# Designing a minibinder against a Noviherbaspirillum UspA domain

The target is a UspA domain-containing protein from Noviherbaspirillum.

Target sequence: MRKILVPVDASESARHAALHAAALANDNPAIQLHLLNVQEPLEVRSHAYLSPQETKSIQATDAQAVLQKVMELLDEAGVAYRADWRAGDIAPTVAAYAEEIGCESIVMGTRGLGPVGNLVMGSVATKVVHLVKVPVTLVK

Starting binder sequence: MKLKKLRESLTKEDKELLEVIEIMAKIAKERPSGGPVDAIVDISNVSEEDQEIIEEEAKELMKGANYKLILKKAKKKQ

Modelled complex:
Amino acid sequence: MRKILVPVDASESARHAALHAAALANDNPAIQLHLLNVQEPLEVRSHAYLSPQETKSIQATDAQAVLQKVMELLDEAGVAYRADWRAGDIAPTVAAYAEEIGCESIVMGTRGLGPVGNLVMGSVATKVVHLVKVPVTLVK
Amino acid sequence: MKLKKLRESLTKEDKELLEVIEIMAKIAKERPSGGPVDAIVDISNVSEEDQEIIEEEAKELMKGANYKLILKKAKKKQ
């Protein structure tokens, strides 16, 4: 089983990355895609105090909505996949999950690489590339 | 090559796309270990004129590169 990790969010680049990974899996049925959505910490001061259970419930709902849209694309493509979510900082969580599942490569979108908002480059893609020890494919 | 003037003829959206491509190339060049970083960008919805400019800029970015930058255009193969 050859595992490719595909981190996803609601961005168009994440959809493009998932479709690229699906094409790889269509060409090689030994490939299994692993979708991961990472939910960032909620801003507590802005939304009244939330219990840990309420926080997790909100994150789970949002993660499932993001994953569902990508799973529909993969179902139409007819490729094998698994899907999960985690809470945490995006890039370290992606790197930890890559180790957890033993993936051989990562295919990901370029969320946060915009001409205006990401010239300061604390971007997820930059951090993932520096944290992981497997090949990475960046998709726009 | 005087690509700065041609670059200014790009639409705002296509200038932004080229800037993203340049950032992707920088990320790929800076990786010291862990295997290759490749970059894939679909430009099929870009006008033919702007595609040519973007392809010329990408050619300059790829000079001496040890990573792949793939510009997808609309094509059917097989």
């Amino acid at each position: 089983m050859r595992k490719i990790l595909v981190p996803v969010d609601a961005s168009e680049s994440a959809r493009h990355a998932a479709l690229h990974a699906a094409a790889l899996a269509n060409d090689n049925p030994a490939i299994q895609l692993h979708l991961l959505n990472v939910q960032e910490p909620l801003e507590v001061r802005s939304h009244a105090y939330l219990s840990p259970q309420e926080t997790k419930s909100i994150q789970a709902t949002d993660a499932q909505a993001v994953l569902q849209k990508v799973m529909e694309l993969l179902d139409e493509a007819g490729v094998a996949y698994r899907a999960d979510w985690r809470a945490g900082d995006i890039a370290p969580t992606v790197a930890a999950y890559a180790e957890e599942i033993g993936c051989e490569s990562i295919v990901m979108g370029t969320r946060g690489l915009g001409p205006v908002g990401n010239l300061v480059m604390g971007s997820v893609a930059t951090k993932v590339v520096h944290l992981v020890k497997v090949p990475v494919t960046l998709v726009k | 090559m005087k690509l700065k003037k041609l670059r200014e003829s790009l639409t705002k959206e296509d200038k932004e796309l080229l800037e993203v491509i340049e950032i992707m190339a920088k990320i790929a060049k800076e990786r010291p270990s862990g295997g290759p970083v490749d970059a894939i960008v679909d430009i099929s919805n870009v006008s033919e004129e702007d595609q040519e400019i973007i392809e010329e800029e990408a050619k300059e970015l790829m000079k001496g590169a040890n990573y792949k930058l793939i510009l997808k255009k609309a094509k059917k193969k097989q």

All structures and outcomes here are model predictions, and none has been checked by experiment.

## Trial 1

The predicted outcome of Met24Asn, Ile27Leu and Ile40Val is a large loss of binding against the reference, which for now is the starting binder. Originally, helix residues Met24 and Ile27 both touch target Leu138, while strand residue Ile40 meets target His20 and Thr137. The variant cannot be placed reliably, so the cause is unclear.

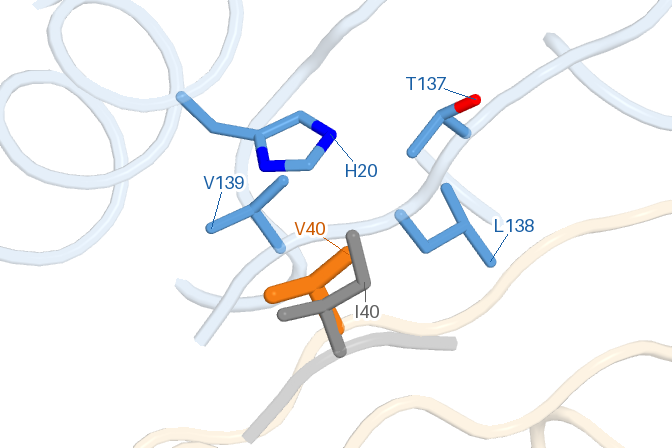
Ile40Val near target His20, Thr137, Leu138 and Val139, with the old side chain gray, the new one orange and target residues blue. Here and below, any dashes link polar atoms that lie close in one sampled model; a bond that most other predictions lack is treated as absent in the text.

## Trial 2

Given Glu16Arg and Glu19Gln, predicted binding drops sharply. Binder Glu16 rests against target Pro115, which Glu19 only grazes. The replacements make this helix more positive, but without a dependable bound structure, charge is only a possible explanation.

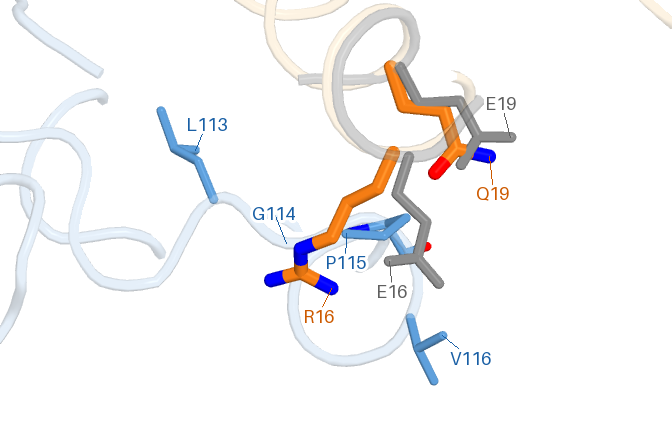
Glu16Arg and Glu19Gln near target Pro115, overlaid on the reference pose.

## Trial 3

Combining Arg31Tyr, Gly34Phe and Val37Phe badly hurts modelled binding and leaves the binder's placement uncertain. In the reference, loop residue Arg31 hydrogen-bonds to the target backbone at Val129, Val132 and Val134. Tyrosine cannot reproduce that network, and the added phenylalanines may also crowd the loop and strand.

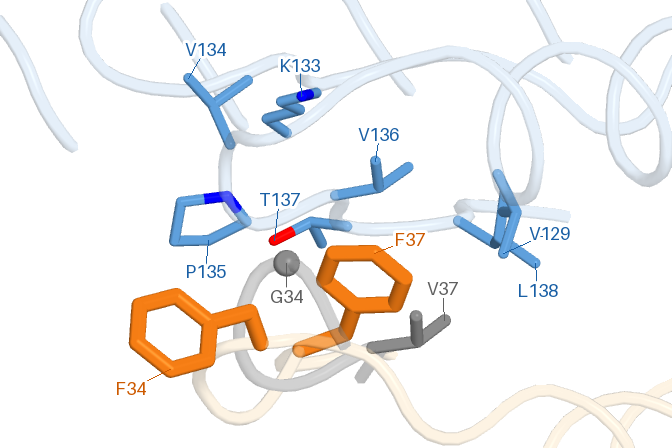
Val37Phe and Gly34Phe near target Val129, Lys133 and Leu138, overlaid on the reference pose.

## Trial 4

Ile23Leu, Gly34Gln and Asp42Trp give a large predicted loss. Binder Ile23 sits against target Leu113 and Met121, whereas Gly34 and Asp42 only skim the target. No trustworthy complex emerges to show which replacement matters.

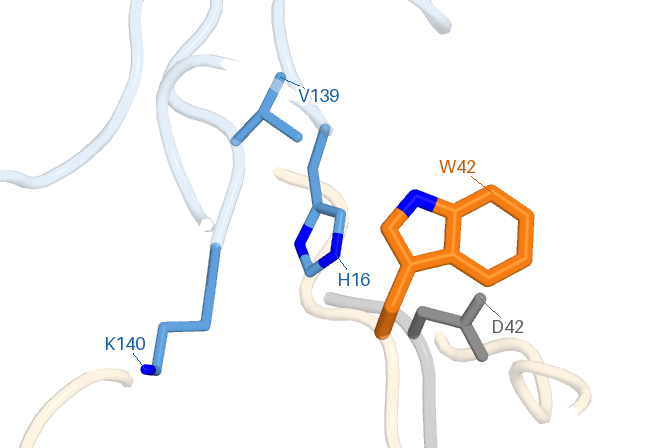
Asp42Trp near target His16, Val139 and Lys140, overlaid on the reference pose.

## Trial 5

With Ala39Val, Ile40Trp and Asp42Gln, expected binding falls steeply. All lie in the binder strand that pairs with the target's, where Ile40 forms backbone hydrogen bonds with target Leu138 and Lys140. Tryptophan may be too bulky here, though the variant has no reliable placement to confirm it.

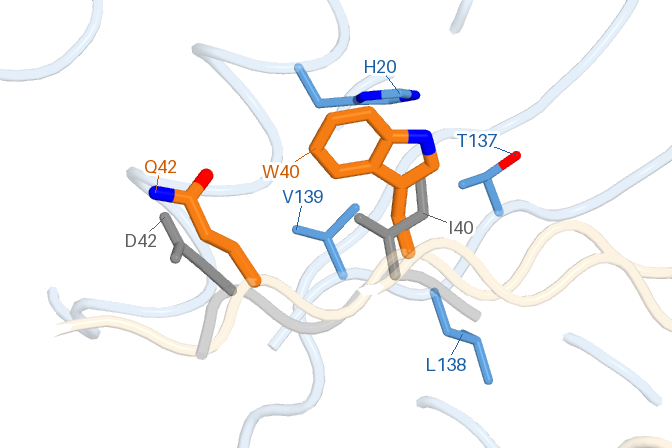
Ile40Trp and Asp42Gln near target His20 and Thr137 to Val139, overlaid on the reference pose.

## Trial 6

The Ile27Leu and Asp38Ile pair greatly helps predicted binding and becomes the reference. Binder Ile38 keeps the backbone hydrogen bonds to target Val136 and Leu138 and adds contact with Thr137. Binder Leu27 touches less than isoleucine did, retaining only target Thr126, while Ile40 gains target Val139.

Isoleucine favors strands and leucine favors helices, so both may steady the binder, but neither is tested alone.

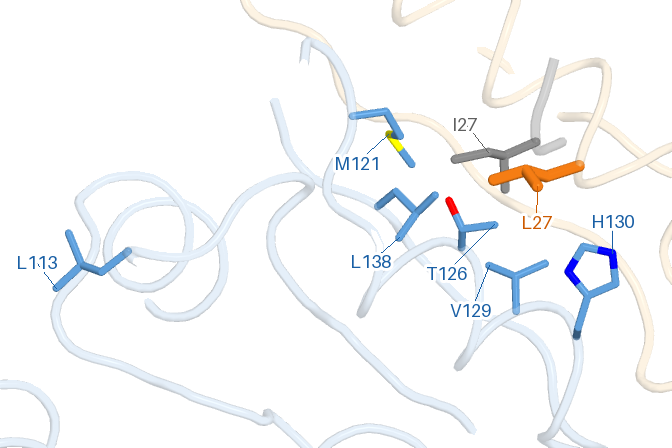
Ile27Leu near target Leu113, Thr126, Val129 and Leu138.

## Trial 7

The modelled outcome of Val20Trp, Met24Asn and Gly35Ala is a loss of binding. On the binder helix, Trp20 hydrogen-bonds to target Thr110 and reaches Met121 and Leu138, while Asn24 gives up methionine's contact with Met121. Binder Ala35 gains target Val134, and Val37 loses target Val129. These mixed shifts do not readily explain the decline.

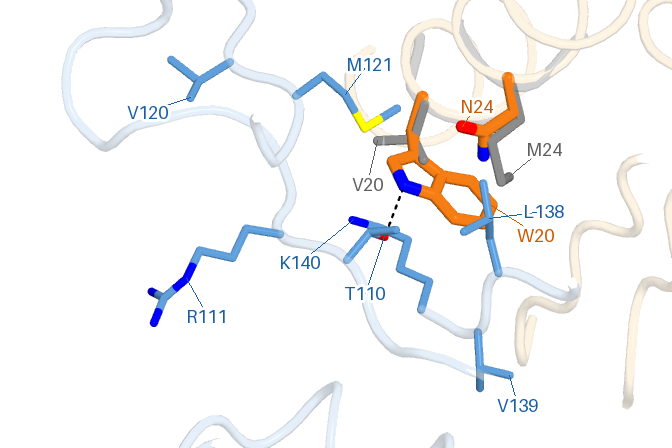
Val20Trp and Met24Asn near target Thr110, Met121, Leu138 and Lys140.

## Trial 8

Given Ser9Thr and Val20Trp, predicted binding drops a long way. Binder position 9 stays off the interface. Trp20 meets target Thr110, Leu113 and Lys140, this time without the hydrogen bond. Binder Val37 loses target Val129 and Leu138, and Ile40 loses target Val139, suggesting a less snug strand.

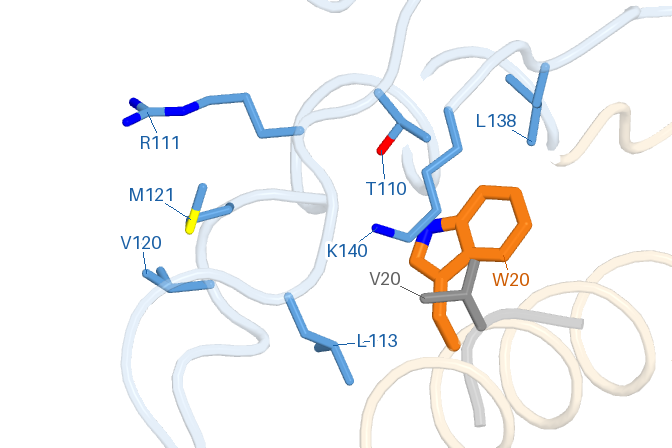
Val20Trp near target Thr110, Leu113 and Lys140.

## Trial 9

Met24Asn with Pro36Leu strongly hurts computed binding. Binder Leu36 keeps proline's contact with target Pro135 and its backbone bond to Val136. However, Asn24 loses target Leu138, and binder Val37 and Val41 lose target Val129 and Lys140, respectively. Proline's rigidity may help position the strand that follows it.

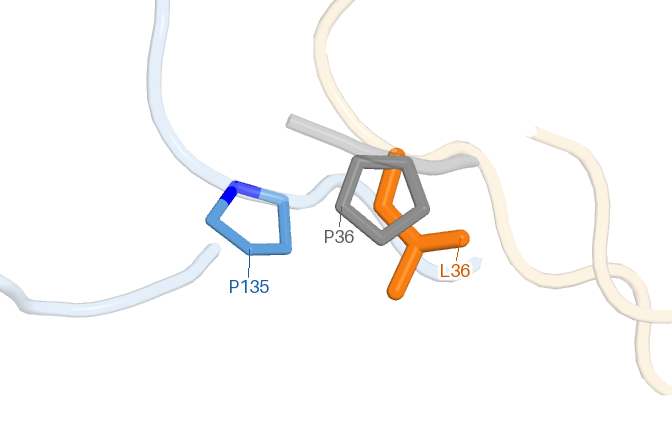
Pro36Leu beside target Pro135.

## Trial 10

Val20Trp, Ile23Ala and Gly35Ala produce no real change in predicted binding, and the reference stays. Binder Trp20 hydrogen-bonds to target Thr110, and Ser33 gains target Lys133, but the shortened Ala23 hardly reaches target Met121. Gains and losses may cancel.

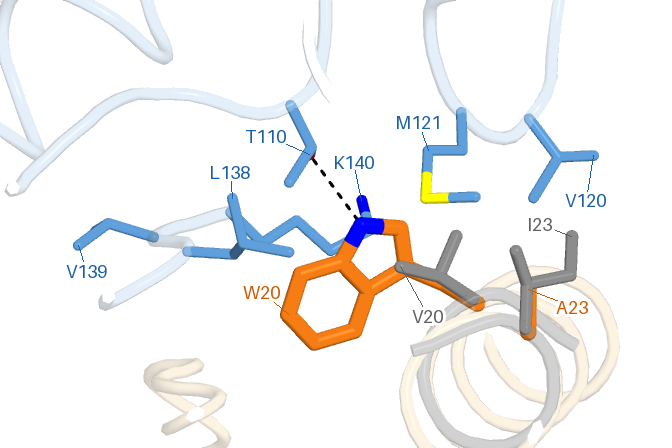
Val20Trp and Ile23Ala near target Thr110, Met121 and Lys140.

## Trial 11

With Leu27Tyr, Arg31Val and Ile38Arg, expected binding plunges, and no dependable complex forms. Valine cannot make binder Arg31's side-chain hydrogen bonds, tyrosine adds bulk near target Thr126, and arginine brings charge beside target Thr137. Any of these could contribute.

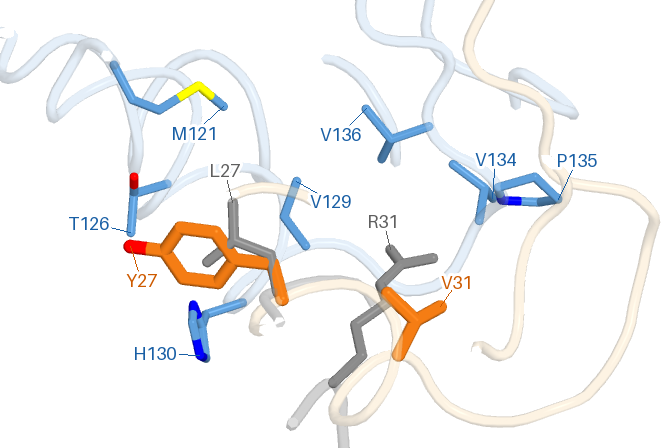
Arg31Val and Leu27Tyr near target Thr126, Val129 and Val134, overlaid on the reference pose.

## Trial 12

The Val20Trp, Gly35Ala and Ile40Val set helps predicted binding and is carried forward as the reference. Binder Trp20 keeps valine's contact with target Lys140, and its indole NH can donate the new hydrogen bond to Thr110. Val40 loses target Thr137 but retains His20, Val139 and the strand pairing. Binder Lys72 now hydrogen-bonds to target His20, while Ala35 lightly brushes the target loop.

Compared with trial 10, this design keeps Ile23 and shortens position 40, so either difference could explain the advantage.

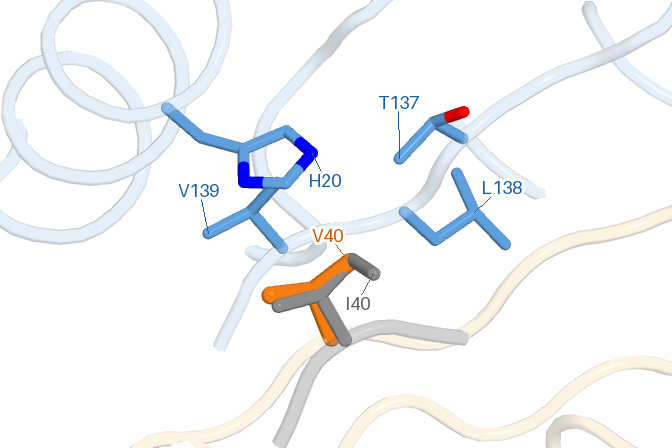
Ile40Val near target His20, Thr137, Leu138 and Val139.

## Trial 13

The predicted outcome of Met24Asn, Glu56Ala and Leu69Val is a gain in binding, making this the new reference. Binder Asn24 loses target Met121 and only grazes Leu138, which Trp20 now contacts. Positions 56 and 69 stay off the interface.

A smaller residue 24 may leave room for tryptophan. However, that pairing also appears in trial 7's loss, so context matters, and the distant replacements may contribute.

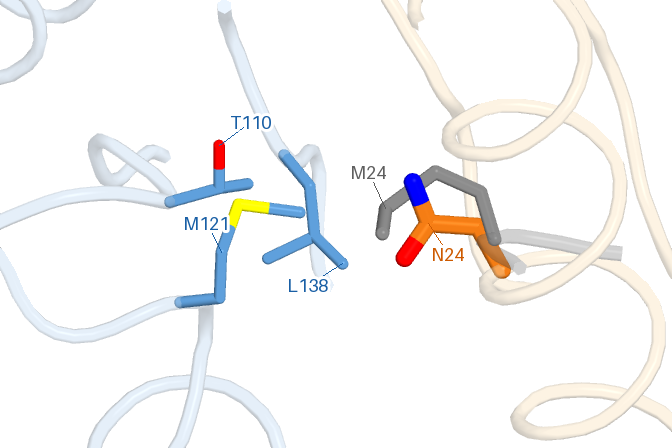
Met24Asn near target Thr110, Met121 and Leu138.

## Trial 14

Given Trp20Val and Ile38Gln, modelled binding drops heavily. Binder Val20 keeps target Lys140 and finds Leu119, but loses Thr110, Leu138 and Val139. Gln38 preserves the strand pairing and even adds a hydrogen bond to target Thr137. That bond apparently cannot offset losing the aromatic ring, isoleucine's strand preference, or both.

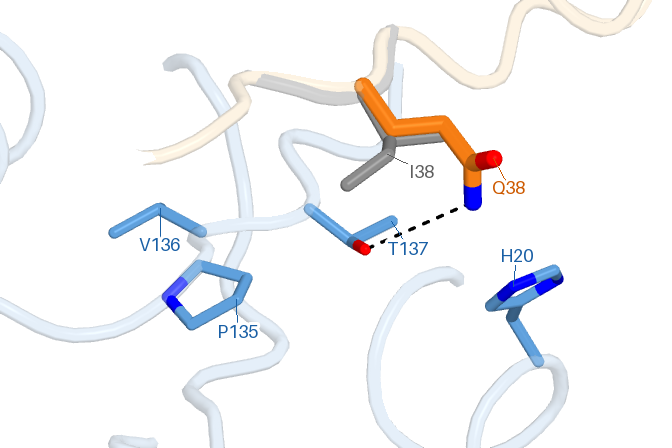
Ile38Gln near target His20, Val136 and Thr137.

## Trial 15

Together, Arg31Lys, Ala35Ile and Val37Ile hurt predicted binding. Binder Lys31 keeps hydrogen bonds to the target backbone at Val129 and Val132 but misses Val134, plausibly because an amine spans less than arginine's guanidinium. Both isoleucines widen their contacts, yet binder Pro32 and Ser33 part from target His130 and Lys133.

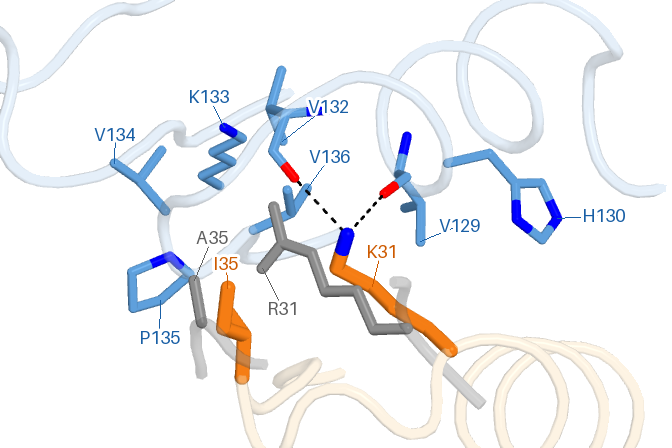
Arg31Lys and Ala35Ile near target Val129 and Val132 to Pro135.

## Trial 16

Pro32Met, Ala35Met and Pro36Ala bring a large computed loss. Binder Met32 loses target His130, Met35 loses target Val134, and Ala36 loses target Pro135 while keeping its backbone bond to Val136. Removing both prolines probably loosens a loop whose shape matches this surface.

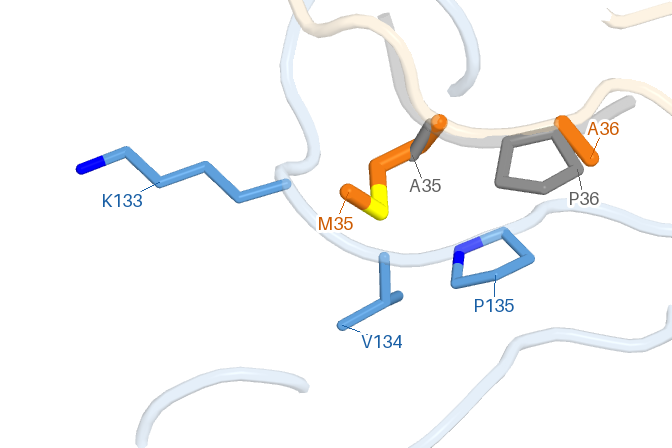
Ala35Met and Pro36Ala near target Lys133, Val134 and Pro135.

## Trial 17

With Arg31Val, Ala35Ile and Pro36Asp, predicted binding falls. Binder Val31 still touches target Val129 but forfeits arginine's hydrogen bonds. Ile35 shifts from target Val134 to Lys133, and Asp36 loses target Pro135. The complex persists, so Arg31 appears useful without being indispensable.

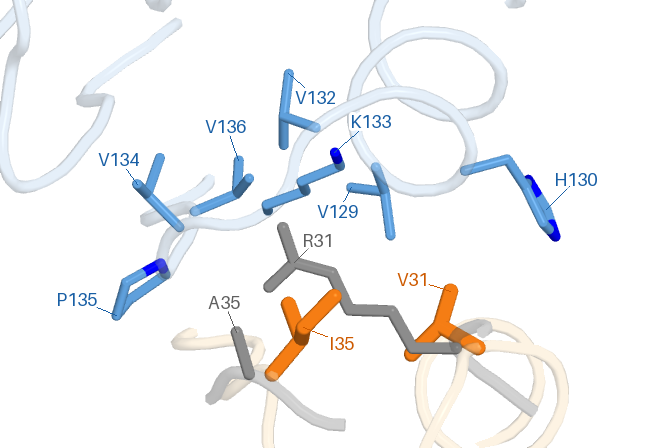
Arg31Val and Ala35Ile near target Val129 and Val132 to Pro135.

## Trial 18

The Trp20Tyr, Ser33Ala and Pro36Ala combination severely hurts expected binding. Binder Tyr20 still touches target Thr110 and Lys140 and gains Met121, but loses the hydrogen bond and the contacts with Leu138 and Val139. Ala33 and Ala36 lose target Lys133 and Pro135, respectively. A new hydrogen bond from binder Glu30 to target His130 evidently does not compensate.

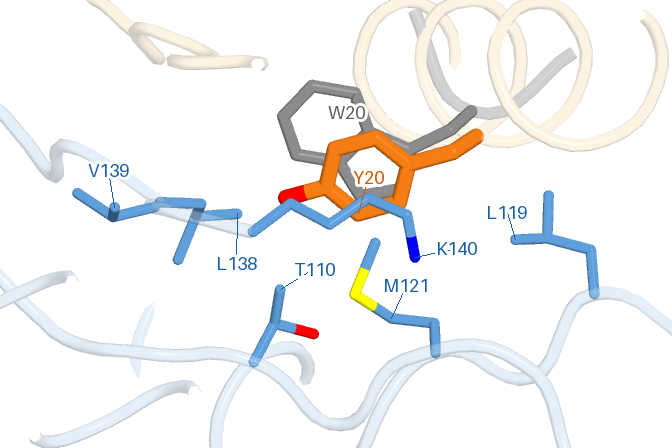
Trp20Tyr near target Thr110, Met121, Leu138 and Lys140.

## Trial 19

The predicted outcome of Leu27Asp, Pro32Ile and Ala35Leu is a large loss of binding. In the reference, binder Leu27 lies against target Thr126 and Val129, where burying a carboxylate would be costly. The loop also loses a proline and gains bulk. With the variant's placement uncertain, these remain possible causes.

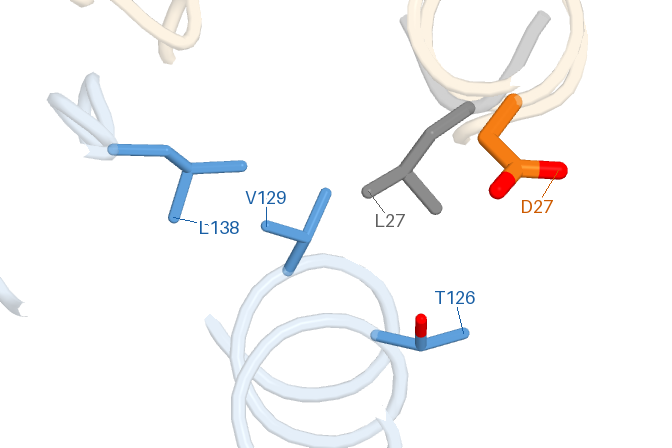
Leu27Asp near target Thr126, Val129 and Leu138, overlaid on the reference pose.

## What this target wants from a binder

The best design comes from trial 13 and is predicted to bind far better than the start. It carries Val20Trp, Met24Asn, Ile27Leu, Gly35Ala, Asp38Ile, Ile40Val, Glu56Ala and Leu69Val.

Final binder sequence: MKLKKLRESLTKEDKELLEWIEINAKLAKERPSGAPVIAVVDISNVSEEDQEIIEAEAKELMKGANYKVILKKAKKKQ

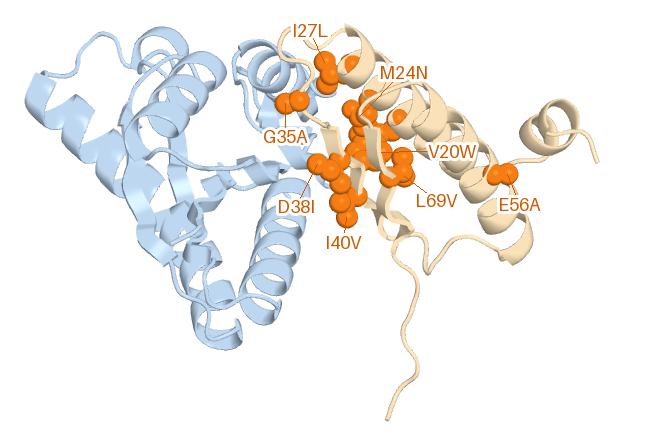
The final complex, with the target pale blue, the binder pale orange and side chains that differ from the start shown as orange spheres.

The predictions favor a binder that pairs backbone to backbone with target Val136, Leu138 and Lys140, using compact, beta-branched side chains: Val37, Ile38, Val40 and Val41. Nearby, binder Lys72 offers a hydrogen bond to target His20.

On the helix, they favor leucine at position 27 against target Thr126 and Val129, and tryptophan at 20, bonded to target Thr110 and lying across Leu138 to Lys140. Tryptophan and the neighboring Asn24 both depend on context, appearing in gains and losses alike.

In the loop, they favor Arg31 for hydrogen bonds to the target backbone, Pro32 and Pro36 against target His130 and Pro135, and small residues at 33 and 35.

The predictions disfavor designs that remove those prolines or the arginine, add bulk at 34 or 35, put aromatics into the strand, or place charge at 27 or 38. Since replacements were always tested in groups, these preferences are inferences, and extra contacts alone do not guarantee better predicted binding.